The site addressed here asks a small binder to cover a surface that is mostly greasy but not uniform. The target is a bacterial DUF4332 domain-containing protein, and the patch in question combines helices lined with isoleucine, leucine, valine and alanine, an exposed phenylalanine, a glycine where there is little side chain to hold on to, and a neighboring loop containing proline, serine and methionine. A single lysine adds positive charge at one edge. A binder must therefore bury nonpolar surface, satisfy exposed backbone polar groups, and fit its side chains to a surface with both bulky and nearly bare places.

All structures and outcomes below are computed predictions, and none has been checked by experiment.

Target sequence: MKTAKIVLSTALVMSTFLTACSSPNLPTNSNGVVAEQKIANTENTEMSANEVAEINKLIASSNIKADNTFSVMSDLQGKDIQTDLLLQNPKAANRAKFWGLKTADKLLNAGTSPTKRWFLTRKLGGLFPSQAFKSDVLFWLTRADLLRIKGVSLDDSYLLAAVGVNNVAVLAASNNIISQASLLVDLGAVAFTTGRPMPSLSEIKSWTSEATRTANVLY

Starting binder, 64 residues: MSYWDDLSARVRLRRYRANLDEMAEEIAEAYPGMTPDERDAVLDAFEYAERLMDRFTREADRRR

Modelled complex:
């Protein structure tokens, strides 16, 4: 009784509000105050020659070198997005450029597996990265992964990662009305508190549907 | 007060309400076909959303 009454009341309010409509999502390149913009204030402290040599030695002794025969973003959206737009860490962004990981597709390909992420984290954070930095790397990779989905903007990738959509497979598993309702509630809350554009229901439905047709690559 | 903070707090609340109302319309159409557990989950989500709306409204009012 009480719960059905709440649903009916919400539906009635909906019919009176449908006349005001266009709050567009910002373009894919967030050009406002709400996106993780490139922080161009300082050049990264360059890695020491010893640090670079130690990282290269660790990579050479591993078996990860052949992973790049597989394109993680070849025909999908978001591949040309600059890595520094994902990273809120200017030192990590400069290090990504040094290692040749300046676009989202290269960053994502470098971190698809736990083993690859172990090396990526050190490339971006040095030989002794903190646990907080390791979590940041995974958050940035999650955003890069979700950017492959048609219609997911930089702001949308932040919101999705922030509410625990950890990869494309999780987004695909959300392709049902119950999960979409939960996403709408949670994404709206994060969008409100962070000042980002709120995703629409139609966008969420489109994203979850597109995700079911997109290979999951972030493990 | 930044451009986004002032203008958007009240606009964002209206947007959030409109998004929830749109979802409620779709839920109302799907509701007869839901299991009891699915019905409980979606109604709990809307109850949670109403608590969030109340909190955000109080937050927006404090910023005046």
């Amino acid at each position: 009784m009480k719960t059905a009454k709440i649903v009916l009341s919400t539906a009635l309010v909906m019919s009176t509000f449908l006349t005001a409509c266009s709050s567009p999502n910002l373009p894919t390149n967030s050009n406002g105050v709400v996106a993780e913009q490139k922080i161009a204030n300082t050049e990264n402290t360059e890695m020491s020659a010893n640090e670079v040599a130690e990282i290269n030695k660790l990579i050479a002794s591993s078996n990860i070198k052949a992973d790049n025969t597989f394109s993680v973003m070849s025909d999908l959206q978001g591949k040309d997005i600059q890595t520094d737009l994902l990273l809120q860490n200017p030192k990590a962004a400069n290090r990504a450029k040094f290692w040749g990981l300046k676009t989202a597709d290269k960053l994502l390909n470098a971190g698809t597996s736990p083993t690859k992420r172990w090396f990526l984290t050190r490339k971006l954070g040095g030989l002794f990265p903190s646990q907080a930095f390791k979590s940041d790397v995974l958050f940035w990779l999650t955003r890069a992964d979700l950017l492959r989905i048609k219609g997911v903007s930089l702001d949308d990738s932040y919101l999705l990662a922030a509410v625990g959509v950890n990869n494309v497979a999780v987004l695909a598993a959300s392709n049902n009305i119950i999960s979409q309702a939960s996403l709408l509630v949670d994404l709206g809350a994060v969008a409100f508190t962070t000042g980002r554009p709120m995703p629409s229901l139609s966008e969420i439905k489109s994203w979850t549907s597109e995700a079911t047709r997109t290979a999951n690559v972030l493990y | 007060m930044s451009y986004w903070d002032d203008l958007s707090a009240r606009v964002r609340l209206r947007r959030y309400r409109a998004n929830l109302d749109e979802m409620a319309e779709e839920i109302a159409e799907a509701y007869p076909g839901m299991t009891p557990d699915e019905r409980d989950a979606v109604l709990d989500a809307f109850e949670y959303a109403e608590r969030l709306m109340d909190r955000f409204t109080r937050e927006a009012d404090r910023r005046r």

In the starting model, the binder's first helix supplied most of the interface. Its Tyr16 hydrogen-bonded to the backbone of the target's Val185, its Asn19 did the same at target Pro199, and its Glu26 formed a salt bridge with target Lys205. The second helix added Tyr48, Ala49 and Phe56. Each step below applied its swaps to the current lead, which at first was this starting design.

The first step combined Arg12→His, Tyr16→Phe and Met34→Tyr. Predicted affinity fell sharply, and the lead was kept. Arg12 had lain against target Phe192 and Gly195, Tyr16 had touched Val185, Gly188 and Met198 besides its hydrogen bond, and Met34 had covered Ile178. The variant could not be placed reliably, so its new contacts are unknown. One likely factor is that phenylalanine lacks the hydroxyl needed for the tyrosine's hydrogen bond, but the three swaps cannot be separated.

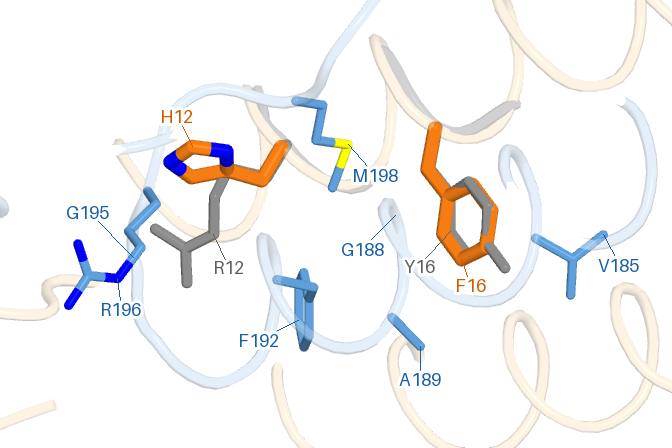
Binder swaps Tyr16→Phe and Arg12→His laid onto the earlier pose, with old side chains gray, new ones orange and target residues including Val185, Phe192 and Met198 blue. The close-ups each come from a single predicted structure, whose polar contacts are dashed; the text counts only contacts that most of the models share.

Next came Leu13→Phe with Val42→Asp. The predicted effect was strongly negative, leaving the lead unchanged. Leu13 had rested on target Phe192, while Val42, on the second helix, had only grazed Ile178 and Ala181. No dependable placement emerged for the pair. Aspartate's charge probably suited that nonpolar neighborhood poorly; how much the larger ring at 13 mattered is unresolved.

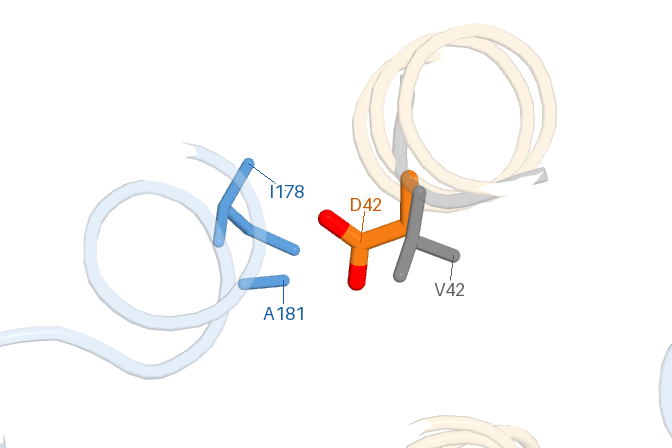
Binder swap Val42→Asp laid onto the earlier pose, near target Ile178 and Ala181.

Three second-helix swaps followed: Glu38→Arg, Leu43→Phe and Tyr48→His. Together they were expected to hurt binding badly, and none was carried forward. Glu38 had contacted target Ile178 and Tyr48 had contacted Val185, whereas Leu43 had no lasting contact with the target. The model was not sure where the variant would sit. Histidine is smaller and more polar than tyrosine, which may have weakened the cover over Val185, though the other two swaps could equally be responsible.

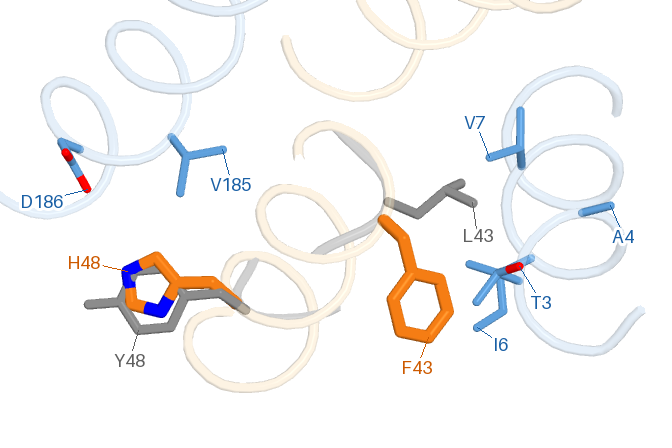
Binder swaps Tyr48→His and Leu43→Phe laid onto the earlier pose, with target Val185 and Asp186 among the residues drawn.

Ala18→Phe and Asp21→Gln were then tried together on the first helix. Predicted affinity fell, and the lead stood. Neither position had a steady target contact before or after the swaps, although the binder's modelled pose moved. The contacts do not explain the loss.

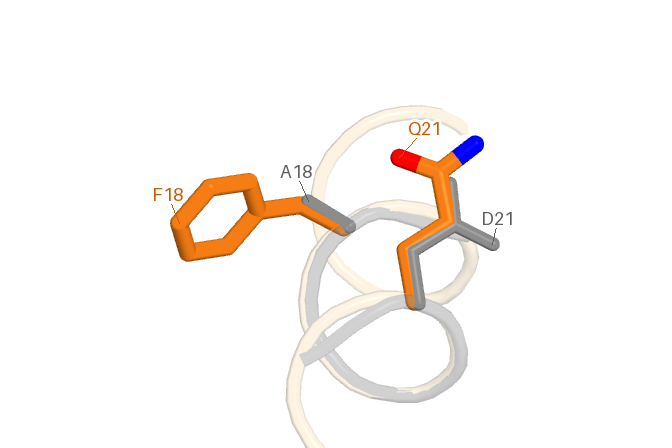
Binder swaps Asp21→Gln and Ala18→Phe, with the old binder laid onto the new pose and no target residue close enough to be drawn.

Another step paired Tyr16→Phe with Ala49→Tyr. Again the predicted effect was large and negative, so both original residues stayed. Tyr16 had its hydrogen bond to the Val185 backbone, and Ala49 sat against the same target residue from the second helix. The variant's placement was too uncertain to read contacts from. Loss of the hydroxyl at 16 and added bulk at 49 are both plausible causes.

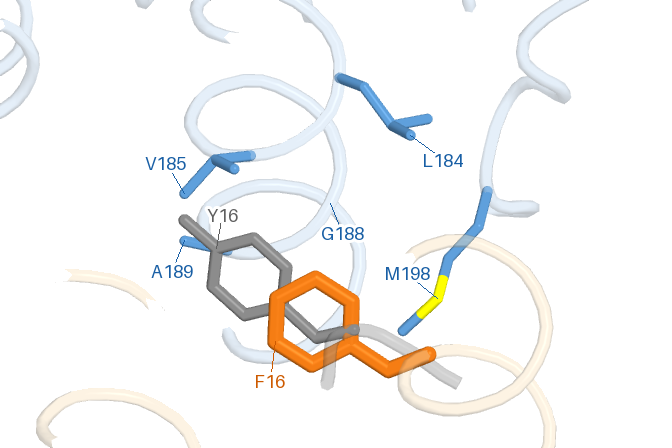
Binder swap Tyr16→Phe, shown with target Leu184, Val185, Gly188, Ala189 and Met198.

Asn19→Val, Glu22→Ile and Leu52→Val were introduced at once. This set was expected to hurt a great deal, and the lead did not change. Asn19 had touched target Leu184 and hydrogen-bonded to the Pro199 backbone; Glu22 had lain along Leu201; Leu52 had made only slight contact with Val185 and Ala189. No firm pose was obtained. Valine's side chain cannot form the hydrogen bond that asparagine made, which offers one possible reason among three simultaneous changes.

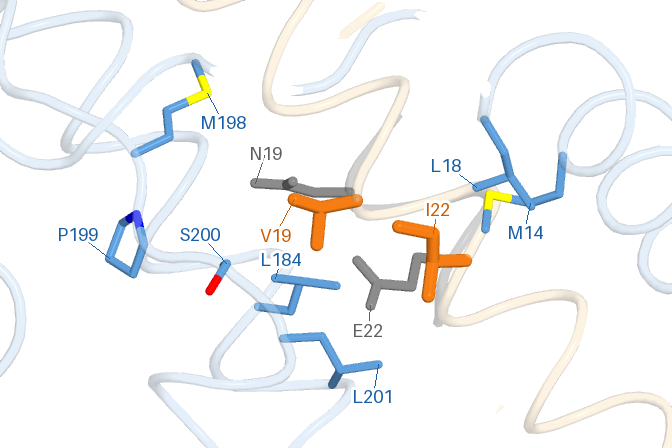
Binder swaps Asn19→Val and Glu22→Ile laid onto the earlier pose, with target Leu184, Pro199 and Leu201 among the residues drawn.

A single swap, Ala9→Ile, came next near the start of the first helix. Predicted affinity was essentially unchanged, and the lead retained Ala9. The alanine had only brushed target Phe192; isoleucine made a fuller contact with it, while the overall pose shifted. The extra nonpolar contact may have been offset by that movement.

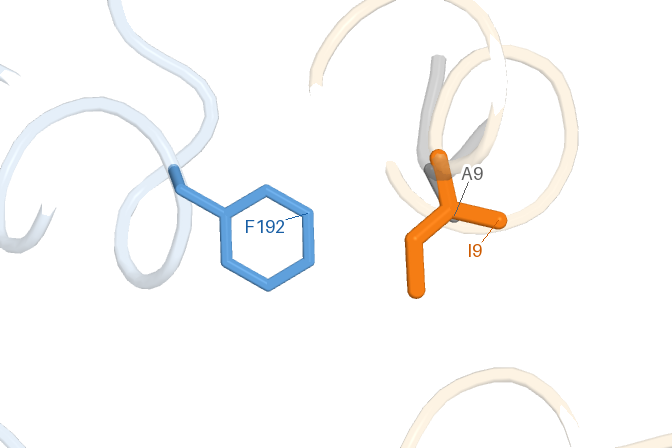
Binder swap Ala9→Ile beside target Phe192, with the old binder laid onto the new pose.

Asp21→Ser and Met23→Ile were tested together. Predicted affinity fell, and neither was adopted. Position 21 remained clear of the target. Met23 had reached target Ile177, Gln180, Ala181, Leu184 and Leu201; isoleucine kept all of these except Gln180. The pose also moved, and the binder's Glu26 exchanged its contact with Leu201 for one with Ile177. Isoleucine's shorter reach may have contributed, but the accompanying swap leaves this open.

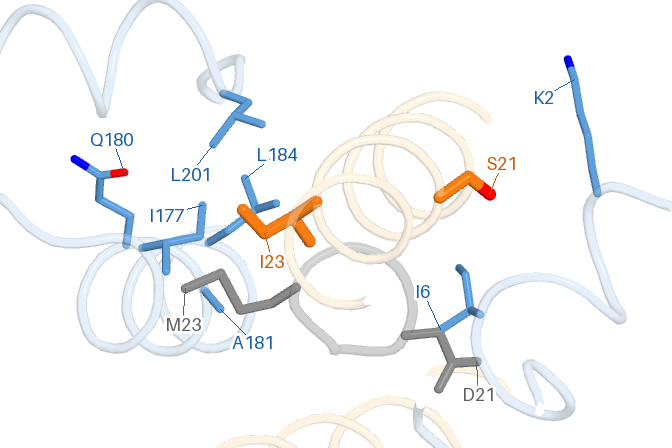
Binder swaps Met23→Ile and Asp21→Ser, with target Ile177, Ala181, Leu184 and Leu201 among the residues drawn.

The next combination was Asp5→Glu, Tyr16→Trp and Ile27→Val. It was expected to hurt, and the lead remained in place. Trp16 still made a hydrogen bond, now to the backbone of target Leu184 instead of Val185, and it added contact with Ala189. Elsewhere, the smaller Val27 scarcely reached Ile177, and the binder's Arg12 lost Phe192. Position 5 had no steady contact either way. The larger tryptophan may have disturbed the surrounding fit, although the swap at 27 also cost contact.

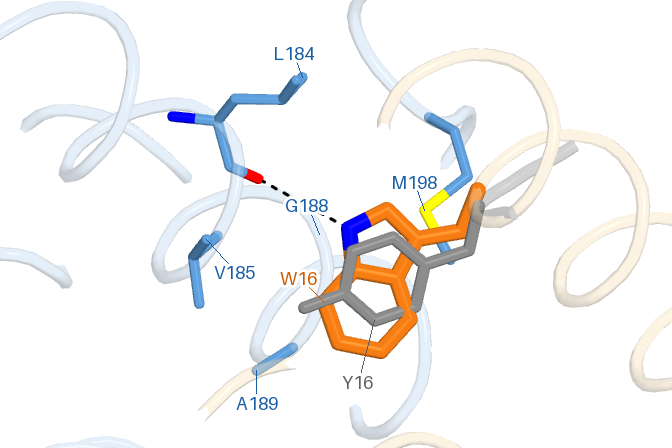
Binder swap Tyr16→Trp with the old binder laid onto the new pose, near target Leu184, Val185, Gly188, Ala189 and Met198.

Ala41→Trp was then made alone on the second helix. The predicted effect was negative, and alanine was retained. Ala41 had lightly touched target Ile178, and tryptophan covered that residue more fully. More contact did not bring a better prediction here; the likeliest reason is that so large a side chain was hard to accommodate.

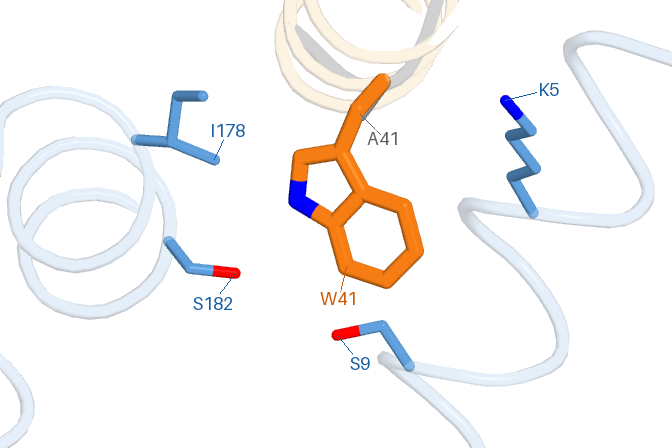
Binder swap Ala41→Trp with the old binder laid onto the new pose, near target Lys5, Ser9, Ile178 and Ser182.

Back on the first helix, Ala9→Met, Arg12→Ser and Leu13→Tyr were combined. Predicted affinity dropped steeply, so all three were set aside. In the lead, these positions gathered around target Phe192, with Arg12 also touching Gly195. The model offered no reliable new arrangement. Serine is much shorter than arginine and could not be expected to cover the same surface, but the set does not isolate its effect.

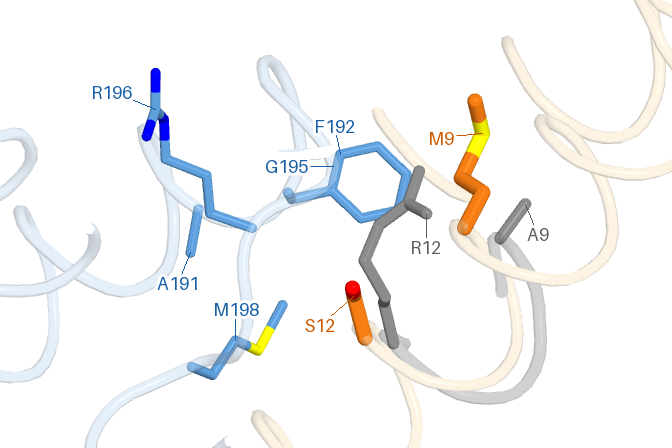
Binder swaps Arg12→Ser and Ala9→Met laid onto the earlier pose, with target Phe192, Gly195 and Met198 among the residues drawn.

Ala60→Ile was a lone swap toward the end of the second helix. Predicted affinity rose, and this variant became the current lead. Ala60 had made no steady target contact, whereas Ile60 settled against target Phe192. Added nonpolar surface beside an aromatic ring is a reasonable explanation.

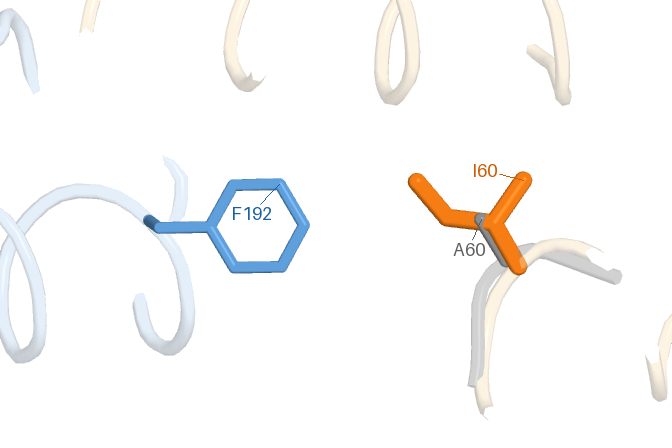
Binder swap Ala60→Ile beside target Phe192, with the old binder laid onto the new pose.

With Ile60 in place, the next step joined Ala9→Lys, Glu25→Ala and Asp54→Arg. The set was expected to help, and all three swaps entered the current lead. Lys9 kept the contact with target Phe192 that Ala9 made in this lead, while positions 25 and 54 did not touch the target before or after. The contacts therefore do not account for the gain. Together the swaps made the binder more positively charged, but whether that mattered is unclear.

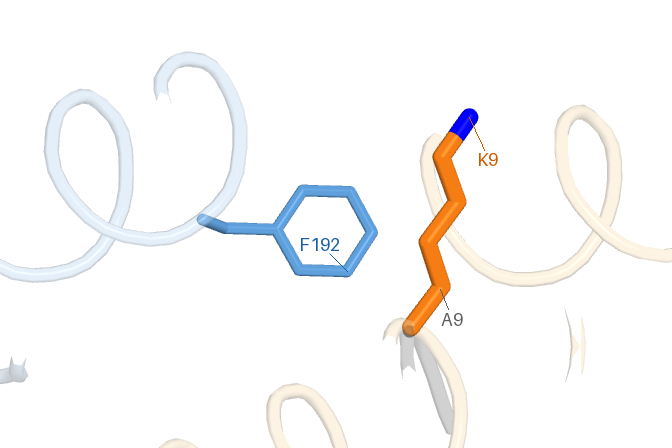
Binder swap Ala9→Lys beside target Phe192.

Leu20→Ile and Phe46→Leu were made next. The predicted effect was positive, and both were carried forward. Leu20 had only skimmed target Leu184 and Val185; Ile20 made a firmer contact with Val185. Position 46 stayed away from the target, and the binder's Leu13 lost its contact with Phe192. Isoleucine's shape may have suited Val185 better, though this pair alone could not assign the credit.

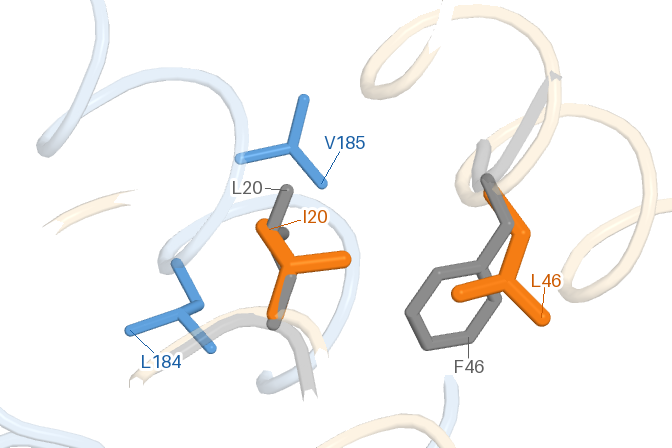
Binder swaps Leu20→Ile and Phe46→Leu with the old binder laid onto the new pose, near target Leu184 and Val185.

On this updated lead, Tyr16→Trp was tried with Glu22→Thr and Asp37→Lys. Predicted affinity fell sharply, and the lead was unaltered. Trp16 still covered target Val185, Gly188 and Met198 but lost the hydrogen bond to the Val185 backbone. Thr22 hardly met Leu201, Arg15 let go of Met198, and Ile20 lost Val185; Phe56 gained Thr193. Position 37 remained outside the interface. Poor accommodation of the larger tryptophan is one possible cause, with the shorter side chain at 22 another.

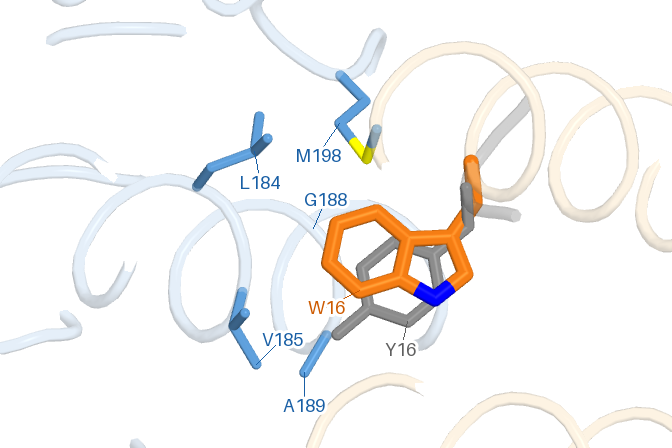
Binder swap Tyr16→Trp, shown with target Leu184, Val185, Gly188, Ala189 and Met198.

Lys9→Tyr, Phe56→Leu and Glu59→Ile followed as a group. They were expected to hurt substantially, so Lys9, Phe56 and Glu59 stayed. Tyr9 still met target Phe192, but Leu56 kept only Phe192 and lost Ala189. Ile59 turned from a slight touch on Phe192 to an equally slight one on target Phe17. The pose shifted: Tyr16 now hydrogen-bonded to the Ala189 backbone and Leu13 regained Phe192, while Ile20 lost Val185 and Glu22 lost Leu201. Replacing the aromatic ring at 56 may have weakened the fit, but no one swap can be blamed.

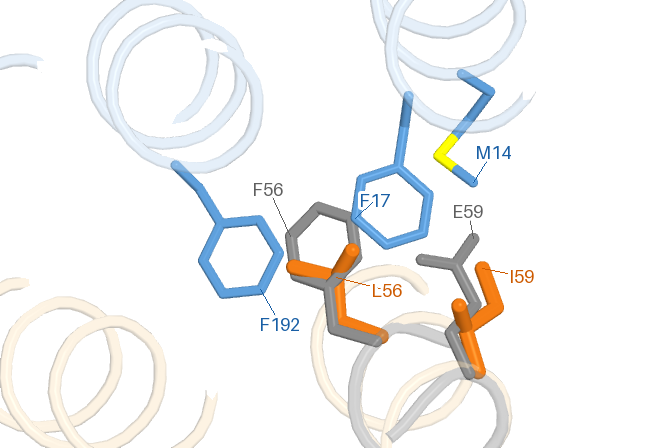
Binder swaps Phe56→Leu and Glu59→Ile with the old binder laid onto the new pose, near target Met14, Phe17 and Phe192.

Ile20→Leu was then tested by itself, with Leu46 left in place. Predicted affinity fell, and Ile20 was kept. Leu20 returned to a light touch on target Leu184 and Val185, even as Leu13 regained Phe192 and Phe56 gained Thr193. This isolates a predicted benefit of isoleucine over leucine at 20 in the current lead, probably through its better fit against Val185.

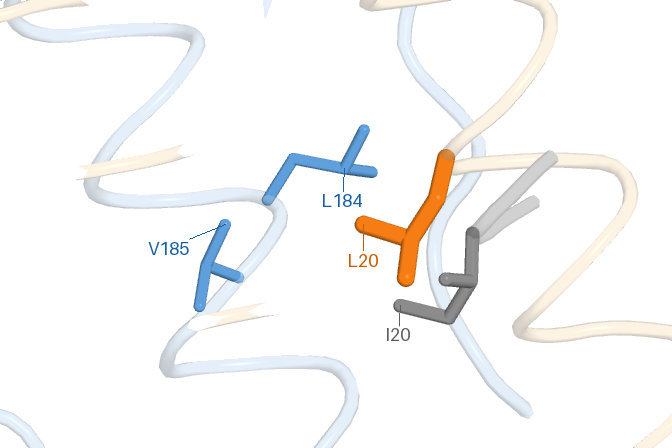
Binder swap Ile20→Leu near target Leu184 and Val185.

The best design overall was thus the lead carrying Ala9→Lys, Leu20→Ile, Glu25→Ala, Phe46→Leu, Asp54→Arg and Ala60→Ile. Its predicted affinity was far higher than that of the starting design, and its modelled interface was confident.

Final binder: MSYWDDLSKRVRLRRYRANIDEMAAEIAEAYPGMTPDERDAVLDALEYAERLMRRFTREIDRRR

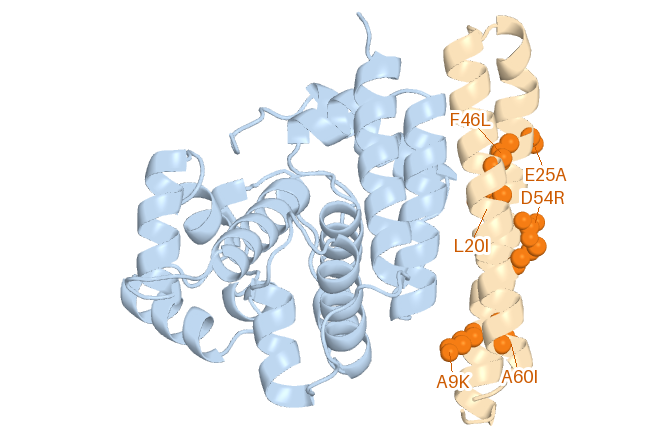
The whole final complex, with the target pale blue, the binder pale orange and the side chains that differ from the start shown as orange spheres.

Taken together, the predictions favored a binder whose first helix carries both nonpolar and polar contacts. Tyrosine at 16 appeared to suit the ground around target Val185, Gly188 and Met198: every set replacing it with phenylalanine or tryptophan did worse, though always alongside other swaps. Asparagine at 19, hydrogen-bonded to the Pro199 backbone, and methionine at 23, reaching Ala181 and Leu184, also seemed worth keeping, with the same caution. Glu26 offered a charge partner for Lys205 and was never varied.

The clearest nonpolar lessons came from single swaps. Isoleucine at 60 was favored against Phe192, and isoleucine was favored over leucine at 20, against Val185. On the second helix, the predictions were consistent with keeping Tyr48, the small Ala49 and the aromatic Phe56, though none was tested alone. Position 9 tolerated isoleucine without gain, and lysine there belonged to a favorable set.

What the predictions disfavored was tryptophan at 41, despite its added contact. They also advised caution about placing a charge at 42, near Ile178, or shortening Arg12 beside Phe192 and Gly195, although those swaps were tested only in groups. For this target, well-fitted nonpolar side chains and retained polar contacts looked more promising than bulk alone.